# Reshaping a minibinder for a putative pre-16S rRNA nuclease

The target is a putative pre-16S rRNA nuclease from Gammaproteobacteria, or possibly one domain of it.

Target sequence: MPEAADRTLLGFDLGTHRIGVAIGQELTQSARPLTTIQRKNRQADWQQIETLLQEWGAEAAVVGIPLQQDGSEQEMSRLSRKFSNQLRGRFNLTVYEVDERLTSVEAESIIRNNRGQRRSMEERDIDAIAATRILQSWFNL

Starting binder: SERQRRELAEALRRLGRIREMYLDFEENVDKVESVEEADRIQAEVTAEVNSFFAFIENSALSFEVTDALEDAAVEIKMKFNEIYAEFRARQ

Modelled complex:
Amino acid sequence: MPEAADRTLLGFDLGTHRIGVAIGQELTQSARPLTTIQRKNRQADWQQIETLLQEWGAEAAVVGIPLQQDGSEQEMSRLSRKFSNQLRGRFNLTVYEVDERLTSVEAESIIRNNRGQRRSMEERDIDAIAATRILQSWFNL
Amino acid sequence: SERQRRELAEALRRLGRIREMYLDFEENVDKVESVEEADRIQAEVTAEVNSFFAFIENSALSFEVTDALEDAAVEIKMKFNEIYAEFRARQ
């Protein structure tokens, strides 16, 4: 009999025009790309987010915080924390925040190493892959 | 404009109601008799907050004003969430 429930989590990579989404399972500590949400007029599609949470039964989320190399906040850091708070307020969702500095470097490295393949990849795939690495980073803590 | 003034007044009334719901829960949480009662209160606050977000998102108010109103509502909801979480941890 498990003492703690296994949870399904969503991972989010907040960008200026798009939000990358990943899904993962706490028991297996594994994550995979799920989708990318378009942002219109700087607003998230909260209906689409709600639909994803309900469809997958997500109980928590992980949001990447893109800190500057020295660990200080930047504009996107504040927007990402604001997004976390909106998730908490709108959906009564538990939200964890993860430092993106290592994840961002790894994603960029993968893109550079597959330069020809990157030209054939859609930006949506890149965003969802970044969100996957954010969620995986949280599992590895 | 007249529409903007009416919508701002309504937004402020709704925000005030959300604040009142939070303060009432904060004051009376020790008198809550069941998880089911707390969950009903959480559902009511959540619905009011989400109705508020929908109202300002569909309003004629400027982005600057709606952004500030949204931040205020989220702040109140986060405080409510803390009290609710403390209650649930004691159950």

Every structure and binding change described here is a computer prediction, not a measurement.

## Helix 3 of the binder

The first design swaps a lysine on helix 3, K77L (residues are the binder's unless marked as the target's). K77 lies against target G89 and hydrogen-bonds to its backbone and to target N92. Should K77L be adopted, the target is predicted to be held more weakly.

Leucine still covers target G89, but its side chain cannot hydrogen-bond. On helix 2, Q42 and T46 lose target N92, and N50 loses its bond to the backbone of target R90. V74 and N81 pick up some packing, evidently too little. The lysine's amine probably helps hold this end of the interface together, and the starting binder remains the incumbent, the best design so far.

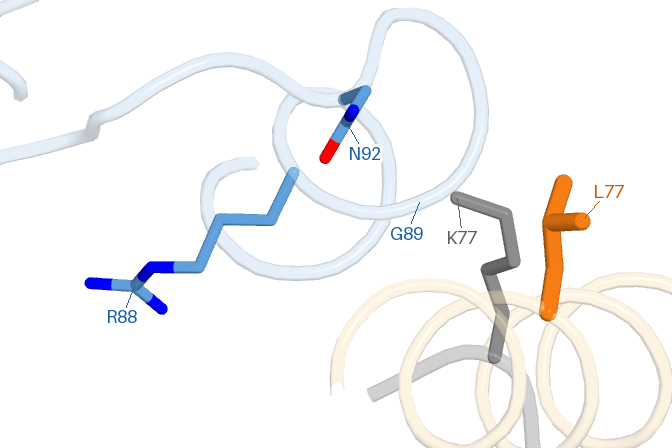
K77L beside target R88, G89 and N92, with the old side chain in gray, the new one in orange and target residues in blue. Throughout, dashed lines are the polar contacts of just the one model drawn; the text counts only contacts that most of the models share.

T66I replaces a helix 3 threonine that has no lasting contact with the target. The binder with T66I is predicted to be comparable to the incumbent. Isoleucine finds no steady partner either, which may be why its extra hydrophobic bulk makes no difference here. The swap is not kept.

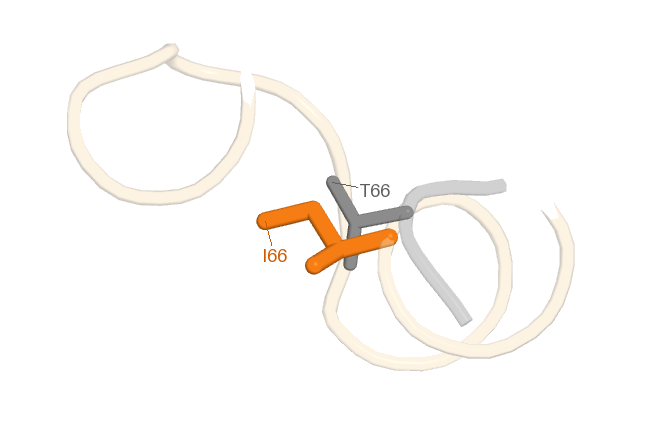
T66I, with no target residue near enough to be drawn.

## Both helices, from target K82 to N92

E57Q+N81D alters a residue on each helix. E57 forms a salt bridge with target R90, while N81 hydrogen-bonds to the backbone of target R88. Modelled in the complex, this variant appears to be a weaker binder.

Q57 has no steady contact, and D81 only grazes target R88 and N92. The binder shifts, gaining contacts with target Q43 and Q86 but losing those made by Q42, T46 and N50. Either swap could be responsible: glutamine lacks the charge for a salt bridge, and aspartate cannot donate a hydrogen bond as asparagine can.

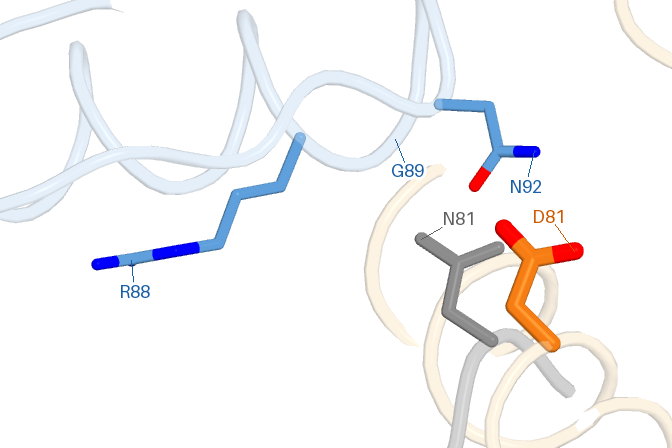
N81D beside target R88, G89 and N92.

Q42R+F53S changes helix 2, where Q42 rests on target N92 and F53 on target R90. This pair is expected to weaken the complex.

The new arginine still reaches target N92, but serine scarcely meets target R90, and K77 and N81 lose their bonds to the target backbone. An arginine side chain offers a long hydrocarbon stem to lean on, and serine may be too small to use it, though Q42R could share the blame.

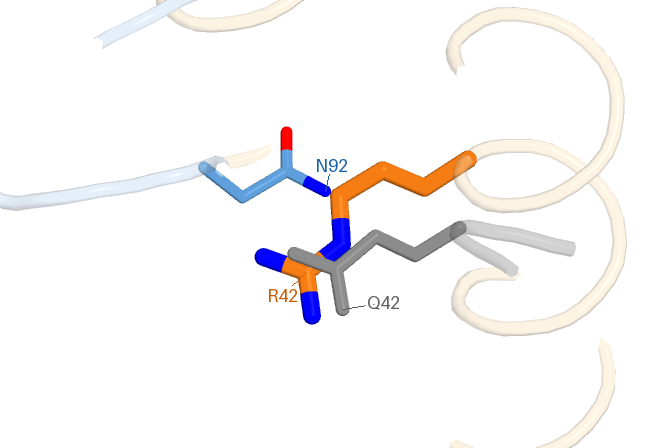
Q42R beside target N92.

D67H+N81D replaces the aspartate that pairs with target K82 and the asparagine that bonds to the backbone of target R88. For this variant, predicted binding deteriorates sharply.

The model cannot place the binder reliably, so there are no new contacts to read. Losing both a negative charge and a hydrogen-bond donor is a plausible cause. Both designs containing N81D fall behind, but neither tests it alone.

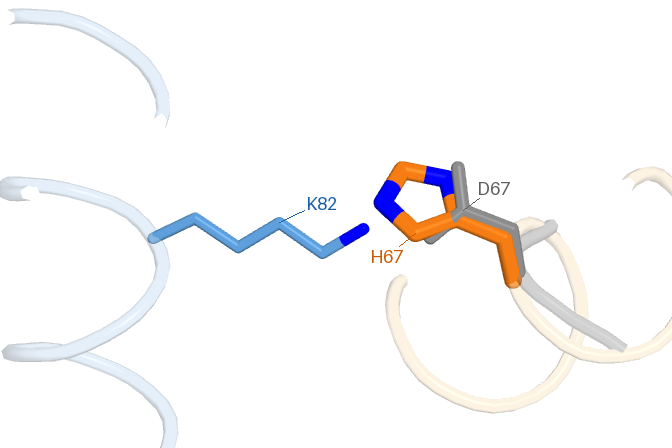
D67H near target K82, with the variant overlaid on the incumbent's pose.

Q42E+F53K puts charges at the positions that lie against target N92 and R90, respectively. Should these swaps be adopted, the target is expected to be held far more weakly.

No trustworthy arrangement of the complex emerges. A lysine facing target R90 would bring like charges together, a reasonable suspicion, although the effect of Q42E cannot be separated out.

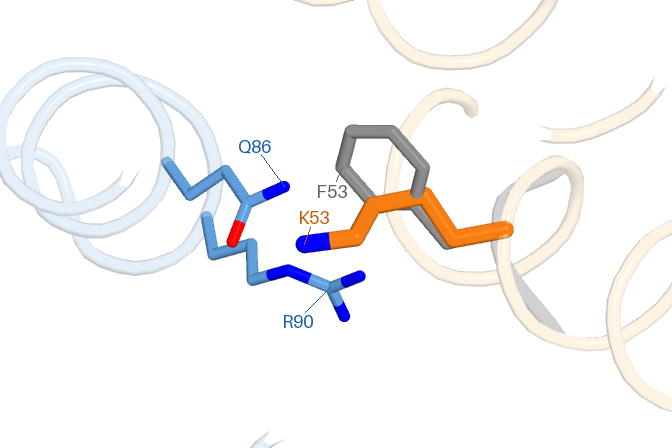
F53K near target Q86 and R90, with the variant overlaid on the incumbent's pose.

In N50E+D71W, the old asparagine hydrogen-bonds to the backbone of target R90, and the old aspartate forms a salt bridge with target K82. The resulting binder is predicted to be much weaker than the incumbent.

Its placement is again uncertain. Glutamate cannot donate a hydrogen bond to a backbone carbonyl, and tryptophan puts a bulky, neutral ring where a small acid meets a lysine. Either could be costly.

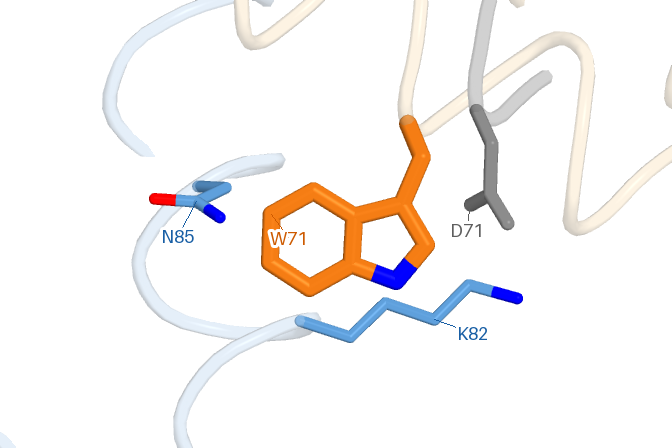
D71W beside target K82 and N85.

F53L+E70Q changes two neighbours of target R90. F53 leans on it, while E70 forms a salt bridge with it and hydrogen-bonds to target Q86. Modelled with the target, this variant appears to be a stronger binder, and it becomes the incumbent.

Leucine preserves the packing on target R90, so an aromatic ring seems unnecessary. Q70 gives up the glutamate's partners and hydrogen-bonds to Q43 in a target loop. Perhaps that salt bridge is dispensable because E57 still pairs with the arginine. The gain belongs to the pair, since neither swap is tested alone.

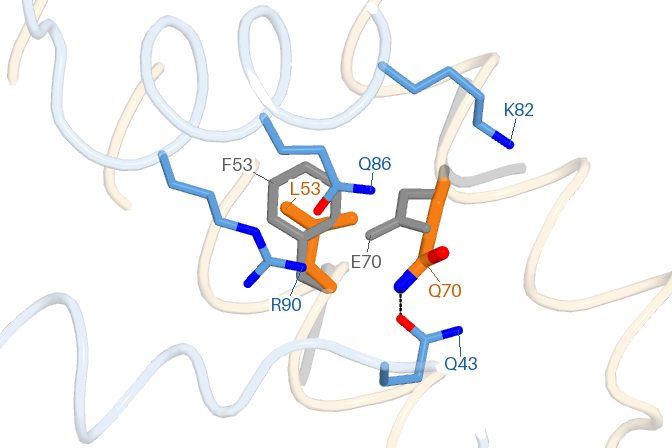
F53L+E70Q among target Q43, K82, Q86 and R90.

## The acids facing target R90 and K82

E57D shortens the acid that pairs with target R90. The swap is expected to leave the strength of the complex about unchanged.

Aspartate keeps the salt bridge, but the binder shifts. F63, T66 and Q70 gain contacts with target L79, Q43 and W46, respectively, while T46 and N50 lose their hold on target N92 and R90. These gains and losses may roughly cancel. The incumbent keeps E57.

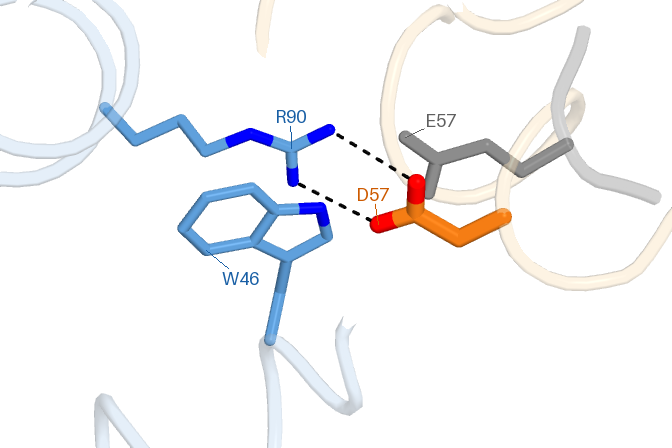
E57D beside target W46 and R90.

D67E lengthens the acid that pairs with target K82. For this variant, modelled binding persists much as before. Glutamate makes the same salt bridge, suggesting that the flexible lysine accommodates either length. The incumbent stays as it is.

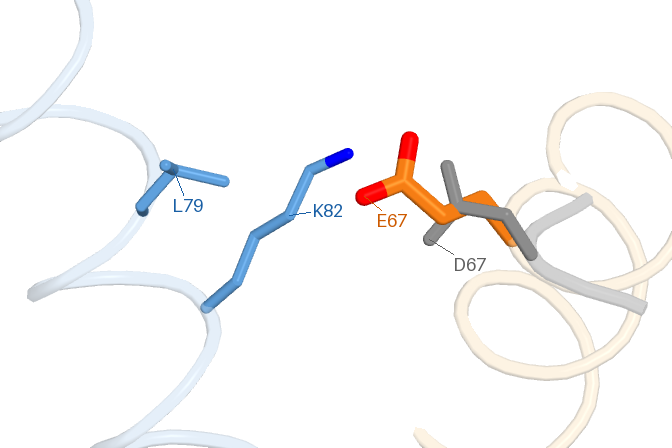
D67E beside target L79 and K82.

## The target's N41–Q43 loop and R88–N92 stretch

In N50Q+F63M, N50 packs against target R90 and bonds to its backbone, while F63 on helix 3 rests on target R42. Should this pair be adopted, the predicted hold on the target weakens.

Q50 keeps the hydrogen bond but loses the packing, M63 only brushes target N41 and R42, and K77 loses its bond to the backbone of target G89. The longer amide and the flexible methionine may each fit less snugly.

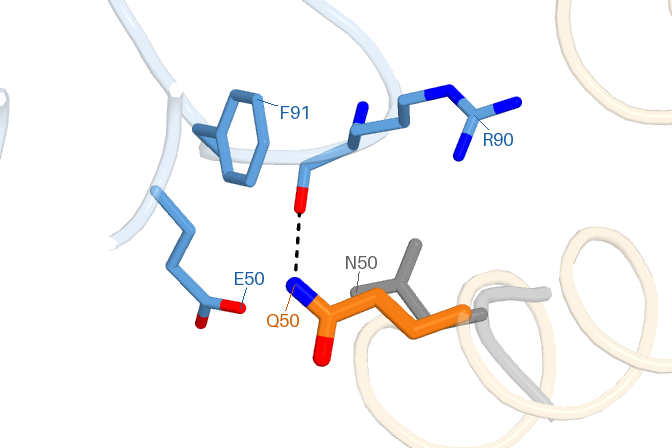
N50Q beside target E50, R90 and F91.

Q42M+F63Q replaces the glutamine lying on target N92 and the phenylalanine lying on target R42. This binder is predicted to be weaker than the incumbent.

M42 hardly reaches target N92, Q63 finds no regular partner, and Q70 trades its bond to target Q43 for one to target K82. Looser packing at both ends of the interface is a likely explanation.

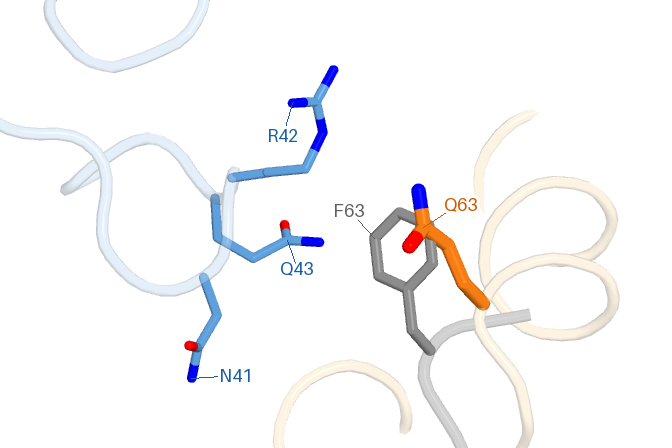
F63Q beside target N41, R42 and Q43.

Q70T+V74T changes the middle of helix 3, where Q70 hydrogen-bonds to target Q43 and V74 sits against target N85. In the modelled complex, the variant looks like a far weaker binder.

T70 packs against target Q86 but makes no bond to the loop, and T74 touches target N85 and Q86. Threonine may be too short at position 70, and it favors helices less than glutamine does. Still, the contacts alone do not explain so large a drop.

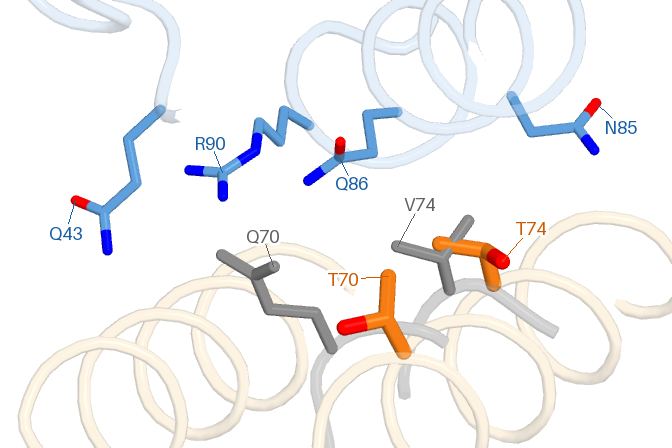
Q70T+V74T among target Q43, N85, Q86 and R90.

L53R exchanges the leucine lying against target R90 for an arginine. This swap is expected to weaken the complex greatly.

The model finds no dependable placement, and here a single swap is responsible. Repulsion from target R90 is the likely reason, which also fits the design containing F53K. Together with the serine design, this suggests that position 53 needs a sizeable nonpolar side chain.

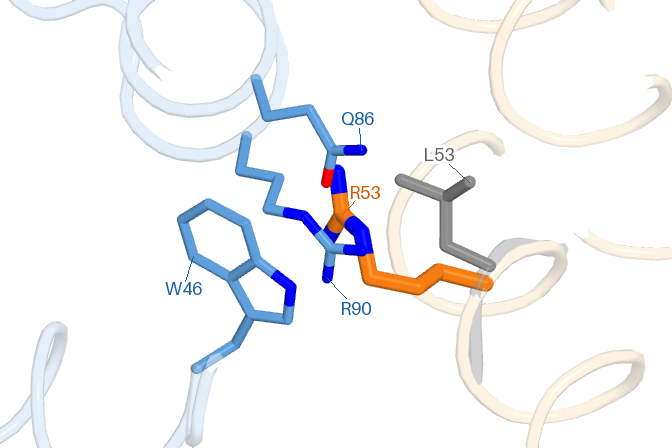
L53R near target W46, Q86 and R90, with the variant overlaid on the incumbent's pose.

Q42N+K77T shortens two residues that meet target N92: Q42 packs against it, and K77 bonds to it and to the backbone of target G89. For this variant, predicted binding falls steeply.

The binder's position becomes unreliable. Both replacements may fall short of their partners, and threonine, like leucine earlier, lacks lysine's far-reaching amine.

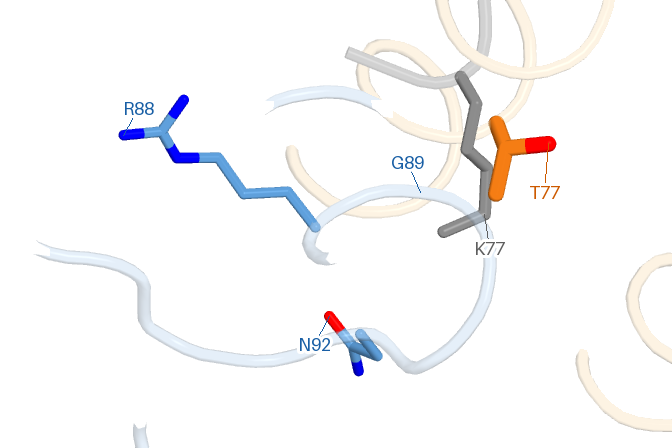
K77T beside target R88, G89 and N92.

## The start of helix 3

T66I is now made on the incumbent carrying F53L+E70Q, in which T66 still has no steady target contact. Should T66I be adopted here, the target is predicted to be held more tightly, and the swap is carried forward.

I66 only grazes target Q43, but Q70 and the backbone of D67 gain hydrogen bonds to target K82. The benefit may be indirect, with isoleucine settling this part of the helix against the target. The same swap is neutral in the starting binder, so its value appears to depend on the surrounding residues.

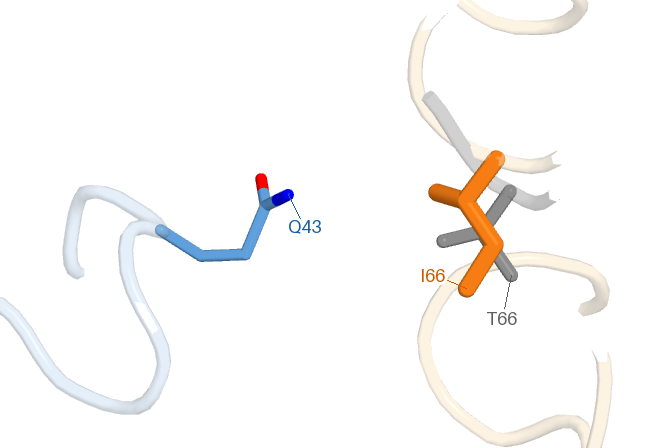
T66I beside target Q43.

F63I+D67E replaces F63, which rests on target R42, and D67, which meets target K82 through a salt bridge and a backbone hydrogen bond. The binder with this pair is predicted to be stronger than the incumbent, and it takes its place.

I63 packs against target N41 and Q43, while E67 turns to form a salt bridge with target R42. Q70 loses its bond to target K82 and M78 leaves target N85, but D71 still pairs with the target's lysine. A closer grip on the loop may outweigh those losses. D67E alone is neutral before I66 is present, but that does not establish which swap helps here.

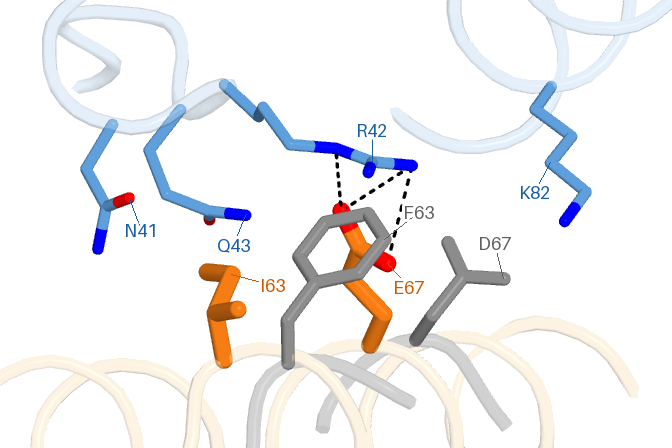
F63I+D67E among target N41, R42, Q43 and K82.

## What the target wants from a binder

The best design overall carries F53L+F63I+T66I+D67E+E70Q. It is predicted to bind far better than the starting binder, with a confidently modelled interface.

Final binder: SERQRRELAEALRRLGRIREMYLDFEENVDKVESVEEADRIQAEVTAEVNSFLAFIENSALSIEVIEALQDAAVEIKMKFNEIYAEFRARQ

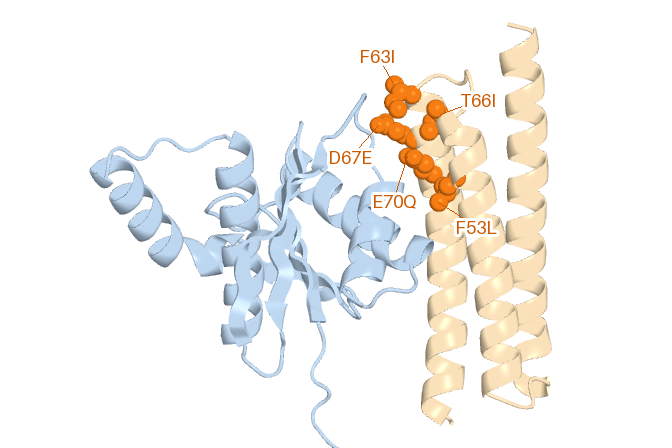
The whole final complex, with the target in pale blue, the binder in pale orange and side chains that differ from the start as orange spheres.

Around target R90, the predictions favor a sizeable nonpolar side chain at position 53, an acid of either length at 57, and asparagine at 50. Along the target's R88–N92 stretch, they favor keeping the long, positive K77 and the polar Q42, T46 and N81. V74 and M78 add packing against target N85, Q86 and R88.

At the target's N41–Q43 loop, the favored combination is branched hydrophobic residues at 63 and 66, glutamate at 67 to reach target R42, and glutamine at 70 to bond with target Q43. D71 supplies the negative charge for target K82.

The predictions argue most directly against arginine at 53 and leucine at 77. Evidence from paired swaps, which is less certain, also discourages serine or lysine at 53, aspartate at 81, methionine or glutamine at 63, threonine at 70 and 74, and removing the acids at 57, 67 or 71.